A glutamine on a strand of the target, a bacterial hydrolase, sat at the centre of this site, with a loop arginine close by and the face of a helix alongside. The binder was a nanobody of 112 residues, numbered here sequentially along the chain and not by an antibody scheme. Structures and outcomes alike came from computation, with no assay behind them.

Target sequence: MKPNRVIYVDVDDTLIRTAGRKQIPMPASADYVRRMHSEGNQLYCWSRGGSEYARGVCESLGIADCFVAFLPKPDVLLDDRGSDVLDYCEVILPGNASNH

Starting nanobody: EVQLVESGGGLVQAGGSLRLSCVASGIIVEDVGLAWYRQPPGNERDWVATIIDDLINYADSVKGRFTVSRDNAKNTLYLQMNSLEPEDTATYYCWDLLDQIWGQGTLVTVSS

Co-folded model of the target and the binder:
Amino acid sequence: MKPNRVIYVDVDDTLIRTAGRKQIPMPASADYVRRMHSEGNQLYCWSRGGSEYARGVCESLGIADCFVAFLPKPDVLLDDRGSDVLDYCEVILPGNASNH
Amino acid sequence: EVQLVESGGGLVQAGGSLRLSCVASGIIVEDVGLAWYRQPPGNERDWVATIIDDLINYADSVKGRFTVSRDNAKNTLYLQMNSLEPEDTATYYCWDLLDQIWGQGTLVTVSS
Repeated sequence: MKPNRVIYVDVDDTLIRTAGRKQIPMPASADYVRRMHSEGNQLYCWSRGGSEYARGVCESLGIADCFVAFLPKPDVLLDDRGSDVLDYCEVILPGNASNH
Repeated sequence: EVQLVESGGGLVQAGGSLRLSCVASGIIVEDVGLAWYRQPPGNERDWVATIIDDLINYADSVKGRFTVSRDNAKNTLYLQMNSLEPEDTATYYCWDLLDQIWGQGTLVTVSS
């Protein structure tokens, strides 16, 4: 059993993608969210579109209850690690969600 | 540009039914995520229901009573509200997920 982790999940091109003006859900990522939630992980959803948008997408996909919170992505990050802030976390591309 | 126009609100007795419409222009209702929200008097907007592609989700407080549908030929989103309760009294808003655009709202008043 994996230890309980904190997982951040992006919205655009992760949970939903856009082709022209058509929005297309990405079910493999939604399934990943559901699985991670059922395993006891703490999930946060974040977006450049802001927290209201992030929540709206997750409500549309039926996964909003899987998340602890919905956050905007930062414009500024005050952090002693600088651009290396992700060195401490596993980064998973949406195309690989079903393998994790 | 994108416009959403809600209609169909009104005064209804508890236990009654009402159908709200949201007519869209500048988007294709079939292609985008759309949602219903409601704002009770003196309160914040609450999520009611969302539709995207073939996925429809409802808030727990309205499940089994409210139904979302689309008429793609009329580019219109509907909210069928049955078994209405006084707690359903609110201004109902349509929301376009793609463009993050709100309609003007339509008032629903449910009397006891």

That glutamine was Q23. In the starting model, the binder's CDR1 hydrogen-bonded to it through the backbones of D31 and G33, while L97 and L98 of CDR3 rested against it. The target's arginine, R21, formed a salt bridge with binder D99. CDR2 covered the target's I16, P25 and S60, and the binder's W95, L97 and Q100 met the target helix around Y53 and G56. Each step below tested one replacement against the reference, meaning the best design up to that point.

Step 1 was L98I in CDR3, under which the predicted interface became much weaker. The leucine had lain against the target's R21 and Q23, but with isoleucine the binder could not be placed reliably. Isoleucine is just as hydrophobic but branches next to the backbone, so I suspect a problem of shape.

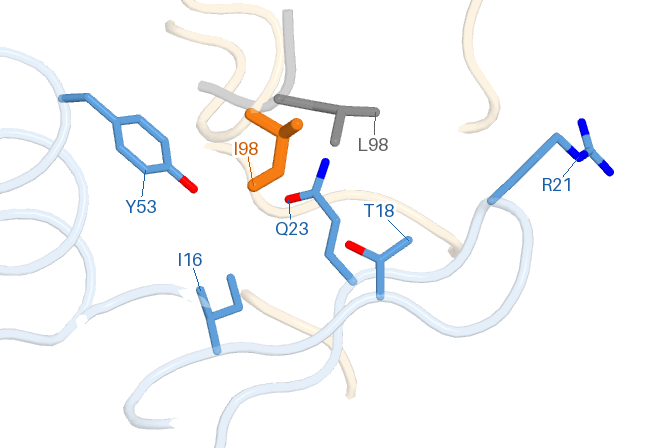
L98I near the target's R21, Q23 and Y53, with the old side chain in gray, the new one in orange and target residues in blue. The close-ups each come from a single predicted structure, whose polar contacts are dashed; the text follows the consensus of the predictions, so the two can differ.

In step 2, the L97F variant was predicted to bind far less strongly. Binder L97 had occupied a spot bounded by the target's Q23, Y53, G56 and V57, between strand and helix. Phenylalanine left the complex without a dependable arrangement, perhaps because a broad, rigid ring did not fit that space.

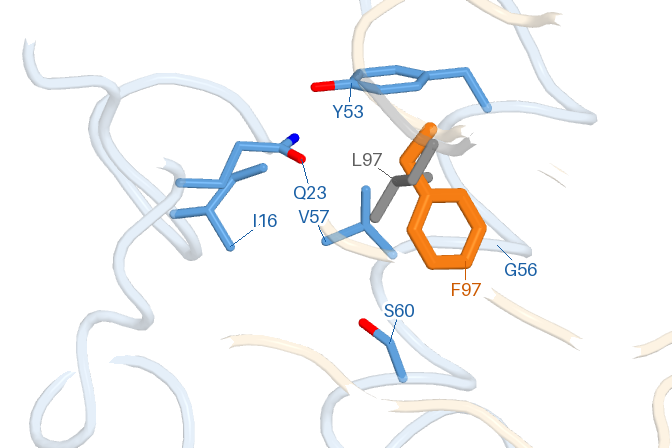
L97F with the target's Q23, Y53, G56 and V57.

Step 3 put V32T in CDR1, and computed binding went down against the reference. Valine had grazed the target's R21 and Q23, whereas threonine grazed only Q23. Binder T50 gained a hydrogen bond to target S60 and binder I52 reached Q23, but I52 left target I16, and Q23 lost both its backbone bond with binder D31 and its contact with binder L97. Exchanging a methyl for a hydroxyl may have unsettled the loop that holds D31 in place.

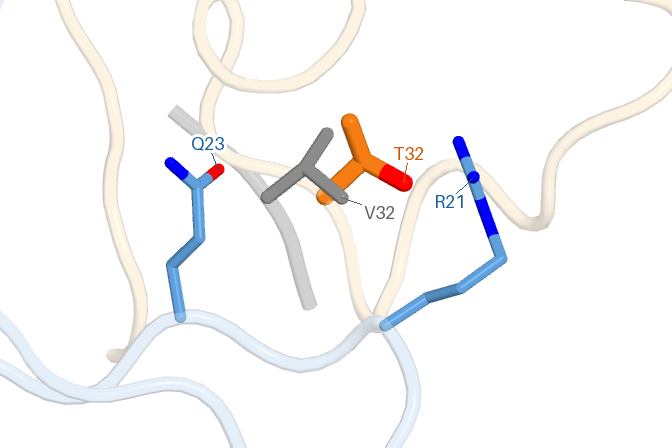
V32T beside the target's R21 and Q23.

L97Y, placed in the reference at step 4, seemed highly unfavorable to modelled binding. The leucine's contacts with the target's Q23 and helix gave way to an uncertain complex. Tyrosine adds a hydroxyl to the ring already tried, and the similar result suggested that ring bulk was the shared difficulty.

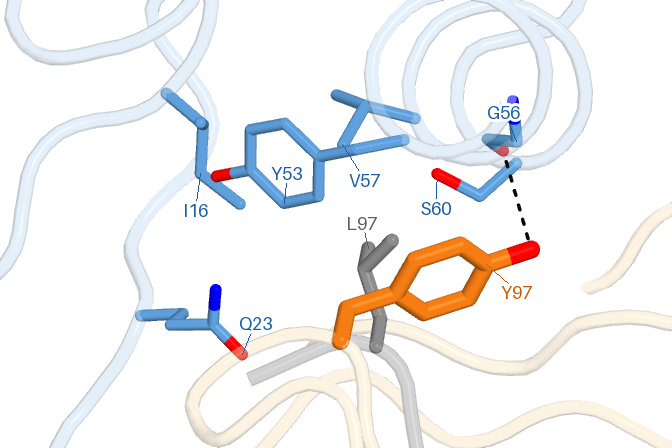
L97Y among the target's Q23, Y53, V57 and S60.

For step 5, the prediction was that G33Q greatly weakened binding. This CDR1 glycine had hydrogen-bonded to target Q23 through its backbone, and with glutamine no trustworthy binding mode emerged. Glycine allows a very close approach and backbone angles that other residues find costly, and either property could have mattered here.

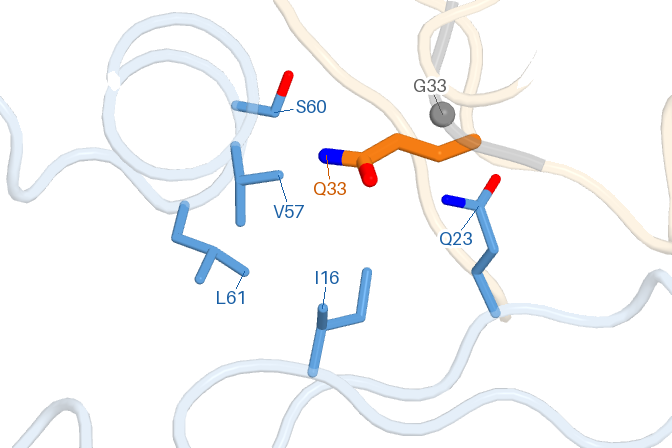
G33Q near the target's I16, Q23 and S60.

Under D99E in step 6, the modelled interface became weaker. The CDR3 aspartate had formed a salt bridge with target R21, which glutamate merely brushed. Binder L98 also lost R21, L97 lost target Q23 and I52 lost target S60, although new contacts joined binder T50 to S60 and I52 to Q23. The charge was unchanged, so the extra methylene probably carried the carboxylate out of position.

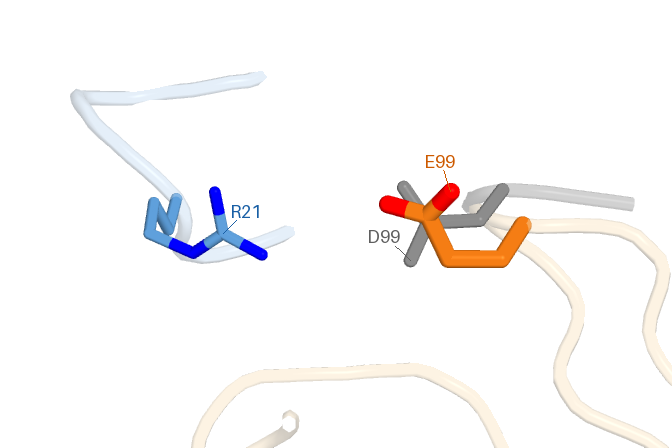
D99E next to the target's R21.

The L97I variant of step 7 was expected to bind much less strongly. Isoleucine kept the contact with target Y53 but gave up those with Q23, G56 and V57. As at binder position 98, moving the branch toward the backbone was costly, here apparently because the side chain no longer spanned from helix to strand.

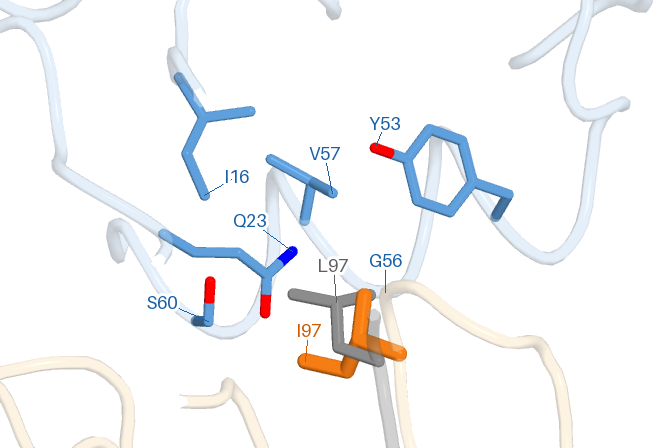
L97I with the target's Q23, Y53, G56 and V57.

Step 8 put N57D in CDR2, and predicted binding fell sharply. The asparagine had hydrogen-bonded to the backbone of target S60 and touched target G62, while the aspartate variant found no convincing position. An amide can donate a hydrogen bond to a backbone carbonyl, which a carboxylate cannot, and the new negative charge may also have been unwelcome near target E59.

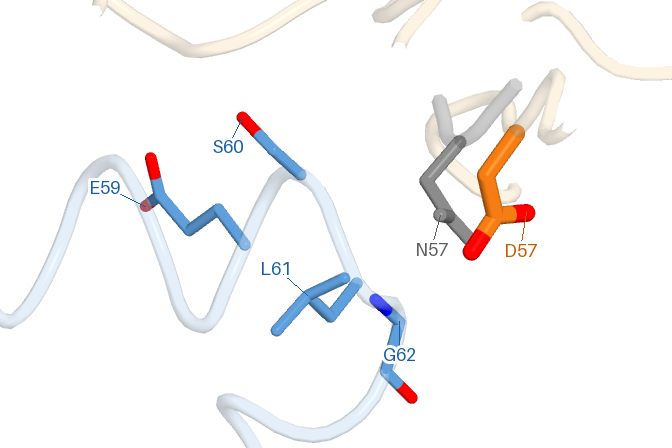
N57D beside the target's E59, S60, L61 and G62.

In step 9, I52R appeared strongly unfavorable to computed binding. This CDR2 isoleucine had nestled against the target's I16, P25 and S60, and with arginine the docking became unreliable. A long, charged side chain was probably a poor match for that largely nonpolar patch.

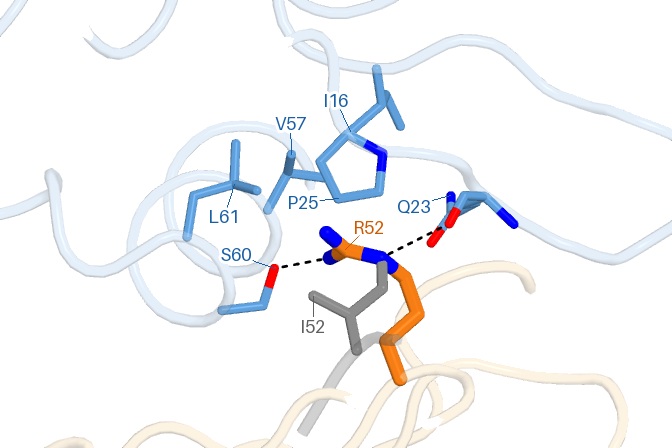
I52R among the target's I16, P25, S60 and L61.

The models indicated that L97P, in step 10, weakened binding severely. No well-defined complex remained to compare with the leucine's contacts on target strand and helix. Proline has little reach and restricts the backbone, so it may have both vacated the spot and distorted CDR3.

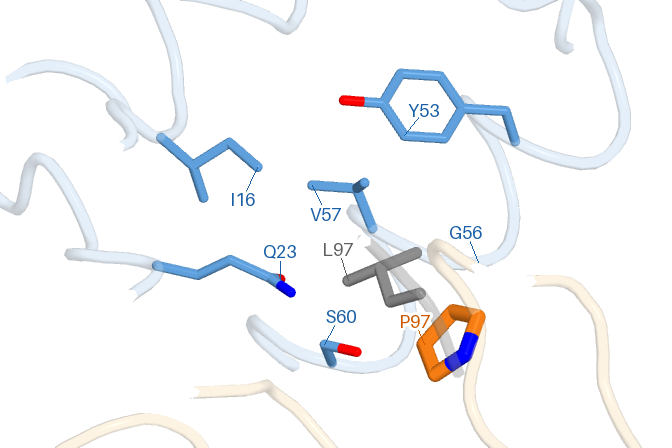
L97P with the target's Q23, Y53, G56 and V57.

Under L97T in step 11, the predicted interface became weaker, though the loss was smaller than with the earlier replacements at this position. Threonine made only glancing contact with the target's Q23, Y53, V57 and S60, where leucine had sat firmly against the first three and G56. It seemed small enough to be accommodated but too short to engage.

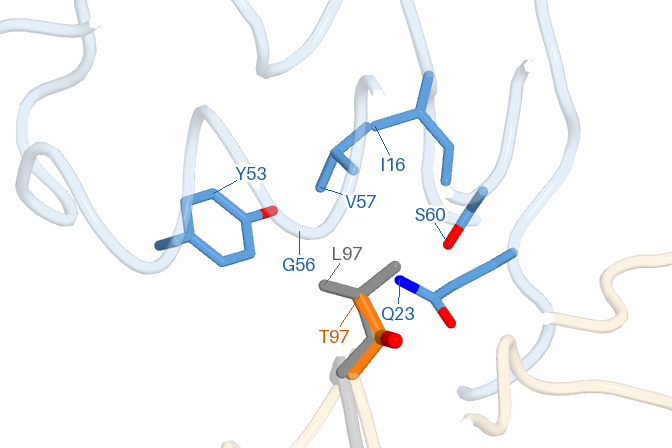
L97T near the target's Q23, Y53, V57 and S60.

Step 12 gave the V32R variant, which was predicted to bind far less strongly. In place of valine's light touch on the target's R21 and Q23, it set a positive charge close to R21, and binder L97 lost its contacts with target Q23 and Y53. Repulsion between the arginines is a plausible contributor, although the earlier loss with neutral threonine suggests the position was sensitive to more than charge.

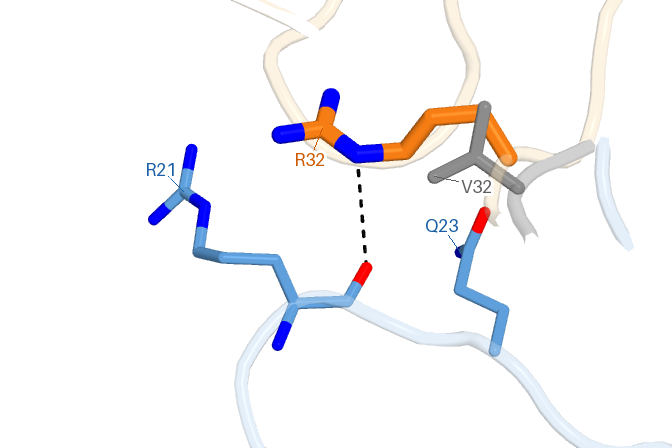
V32R beside the target's R21 and Q23.

With L98S on the binder in step 13, modelled binding was far below the reference. Serine only skimmed target Q23 and no longer met R21, and the salt bridge from binder D99 to R21 disappeared. Binder L97 lost Q23 too, while I52 traded target S60 for Q23. Together with L98I, this suggested that leucine's particular size and shape supported R21 and the contacts around it.

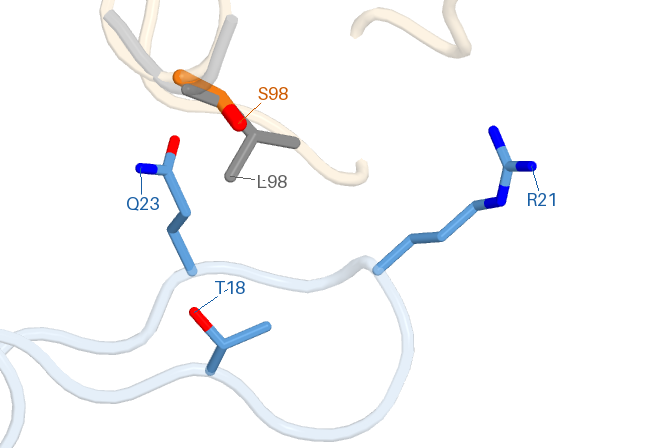
L98S near the target's T18, R21 and Q23.

Step 14 introduced I52L, which seemed favorable to predicted binding and became the new reference. Leucine met the same target residues as isoleucine had, namely I16, P25 and S60, so the contacts alone did not explain the gain. It may simply have fitted the patch more comfortably while, unlike arginine, keeping it nonpolar.

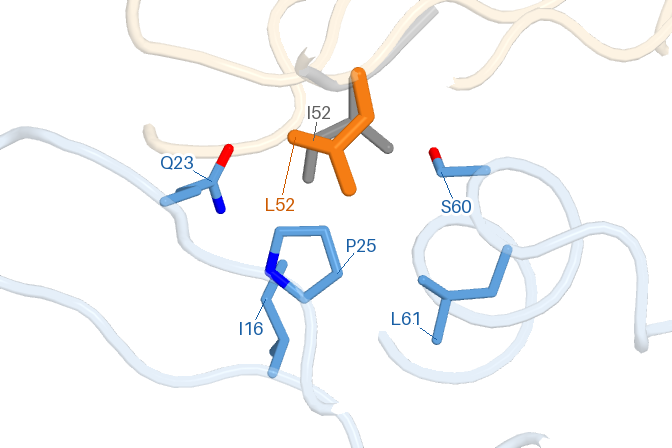
I52L with the target's I16, P25 and S60.

In step 15, the calculation was that L97Q strengthened binding, so it joined I52L in the reference. Glutamine kept the leucine's contacts with target Q23 and V57, let go of Y53 and G56, and added hydrogen bonds to Q23 and S60. Meanwhile the binder's D53 and L55 came away from target P25.

My reading is that this spot, though first filled by leucine, had polar partners available to a side chain of the right shape. Glutamine is slender and flexible, and its amide could link strand to helix. The aromatics were probably too bulky, proline too constrained, and isoleucine and threonine branched too early to reach across. Those were all tested before I52L, however, so the backgrounds were not identical.

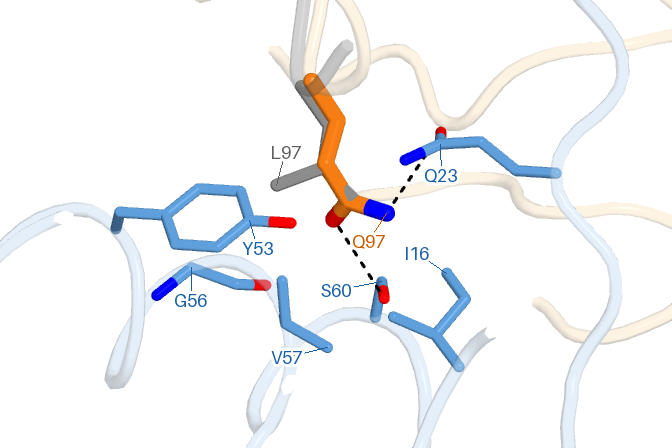
L97Q among the target's Q23, Y53, V57 and S60.

Under D53G in step 16, the computed interface became neither stronger nor weaker, and the reference stood. This CDR2 aspartate had already lost its hold on target P25, and glycine made no lasting contact either. Removing its charge apparently cost little.

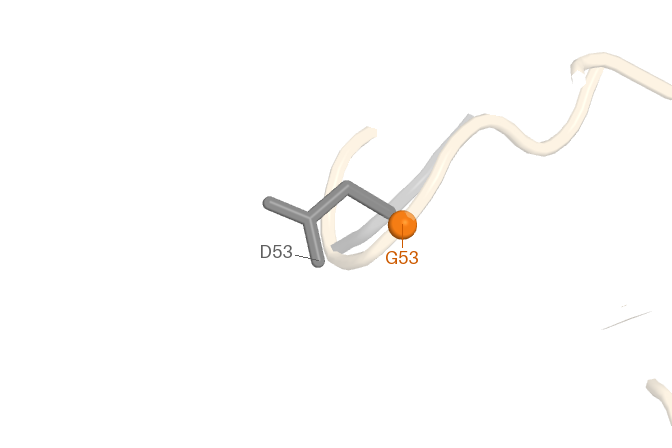
D53G, with no target residue close enough to be drawn.

The L34I variant of step 17 was expected to bind about as strongly as the reference and was not kept. Neither side chain at this CDR1 position had a persistent contact with the target. The same exchange that had been so costly at binder positions 97 and 98 was tolerated here, presumably because no target surface had to be matched.

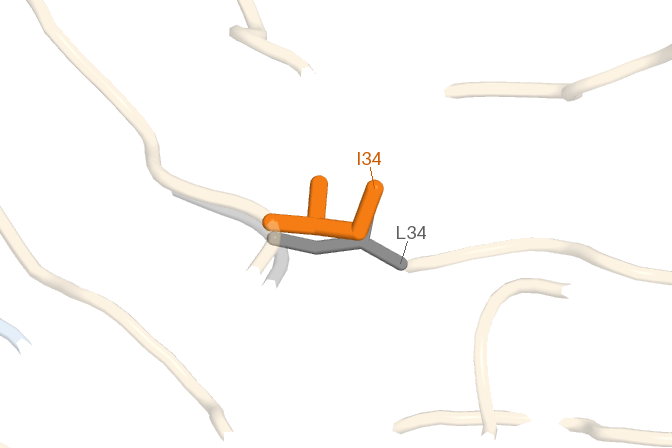
L34I, with no target residue near enough to show.

Step 18 put I56L in CDR2, and predicted binding stayed flat, so the reference was unchanged. Although it lay between the binder's L55 and N57, this position did not consistently engage the target with either residue, which probably explains the indifference.

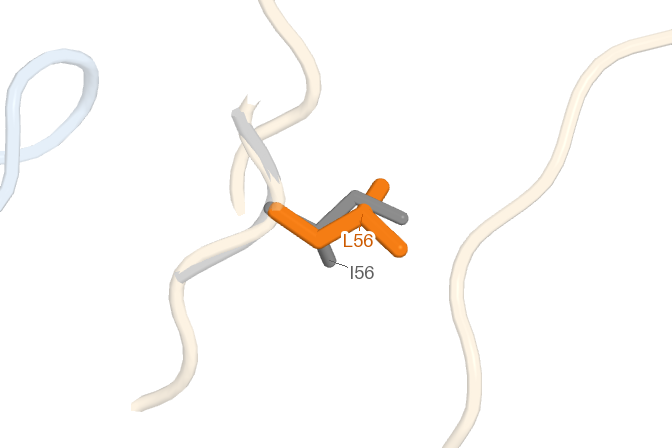
I56L, with no target residue within drawing range.

G33P, placed in the reference at step 19, seemed very unfavorable to modelled binding. Glycine's backbone bond to target Q23 gave way to a complex that could not be resolved with any certainty. Proline lacks a backbone NH, but glutamine has one and also fared badly, so a need for glycine's small size or flexibility fits both results better.

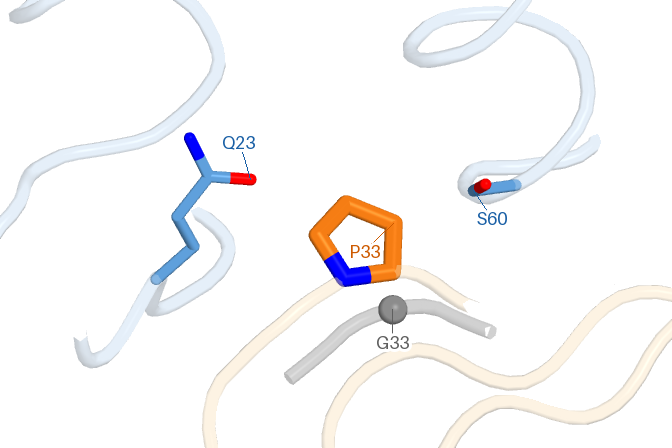
G33P near the target's Q23 and S60.

The best design overall was I52L/L97Q, predicted to bind far better than the starting nanobody and with a confidently modelled interface. In that model, binder L52 rested on target P25 and S60, L55 touched target L61, and N57 hydrogen-bonded to the backbone of target E59 as well as S60.

Final nanobody: EVQLVESGGGLVQAGGSLRLSCVASGIIVEDVGLAWYRQPPGNERDWVATILDDLINYADSVKGRFTVSRDNAKNTLYLQMNSLEPEDTATYYCWDQLDQIWGQGTLVTVSS

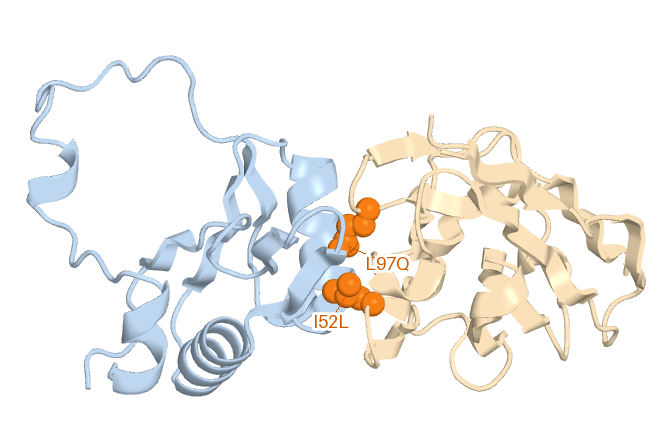
The whole final complex, with the target in pale blue, the binder in pale orange and the I52L/L97Q side chains as orange spheres.

For this target, the predictions favored a binder that surrounded Q23 and tied it to the helix. On the binder, that meant glutamine at 97 to hydrogen-bond with target Q23 and S60, glycine at 33 for a close backbone approach, and valine at 32 beside the backbone bond made by D31. Target R21 was best served by leucine at binder position 98 and the short acid, aspartate, at 99. In CDR2, the models preferred leucine at 52 against target P25 and S60, and the neutral amide of asparagine at 57 for the target backbone. The binder's G26, Y37, W47, T50, W95 and Q100 also made contacts but were never varied, while positions 34, 53 and 56 each tolerated the one replacement tried.

The predictions argued against rings or early branching at binder position 97, isoleucine or serine at 98, a longer acid at 99, added bulk at 33, threonine at 32, arginine at 32 or 52, and a negative charge at 57. Within the interface, even conservative replacements shifted predicted binding, so side-chain length and branching deserved as much attention as chemical class.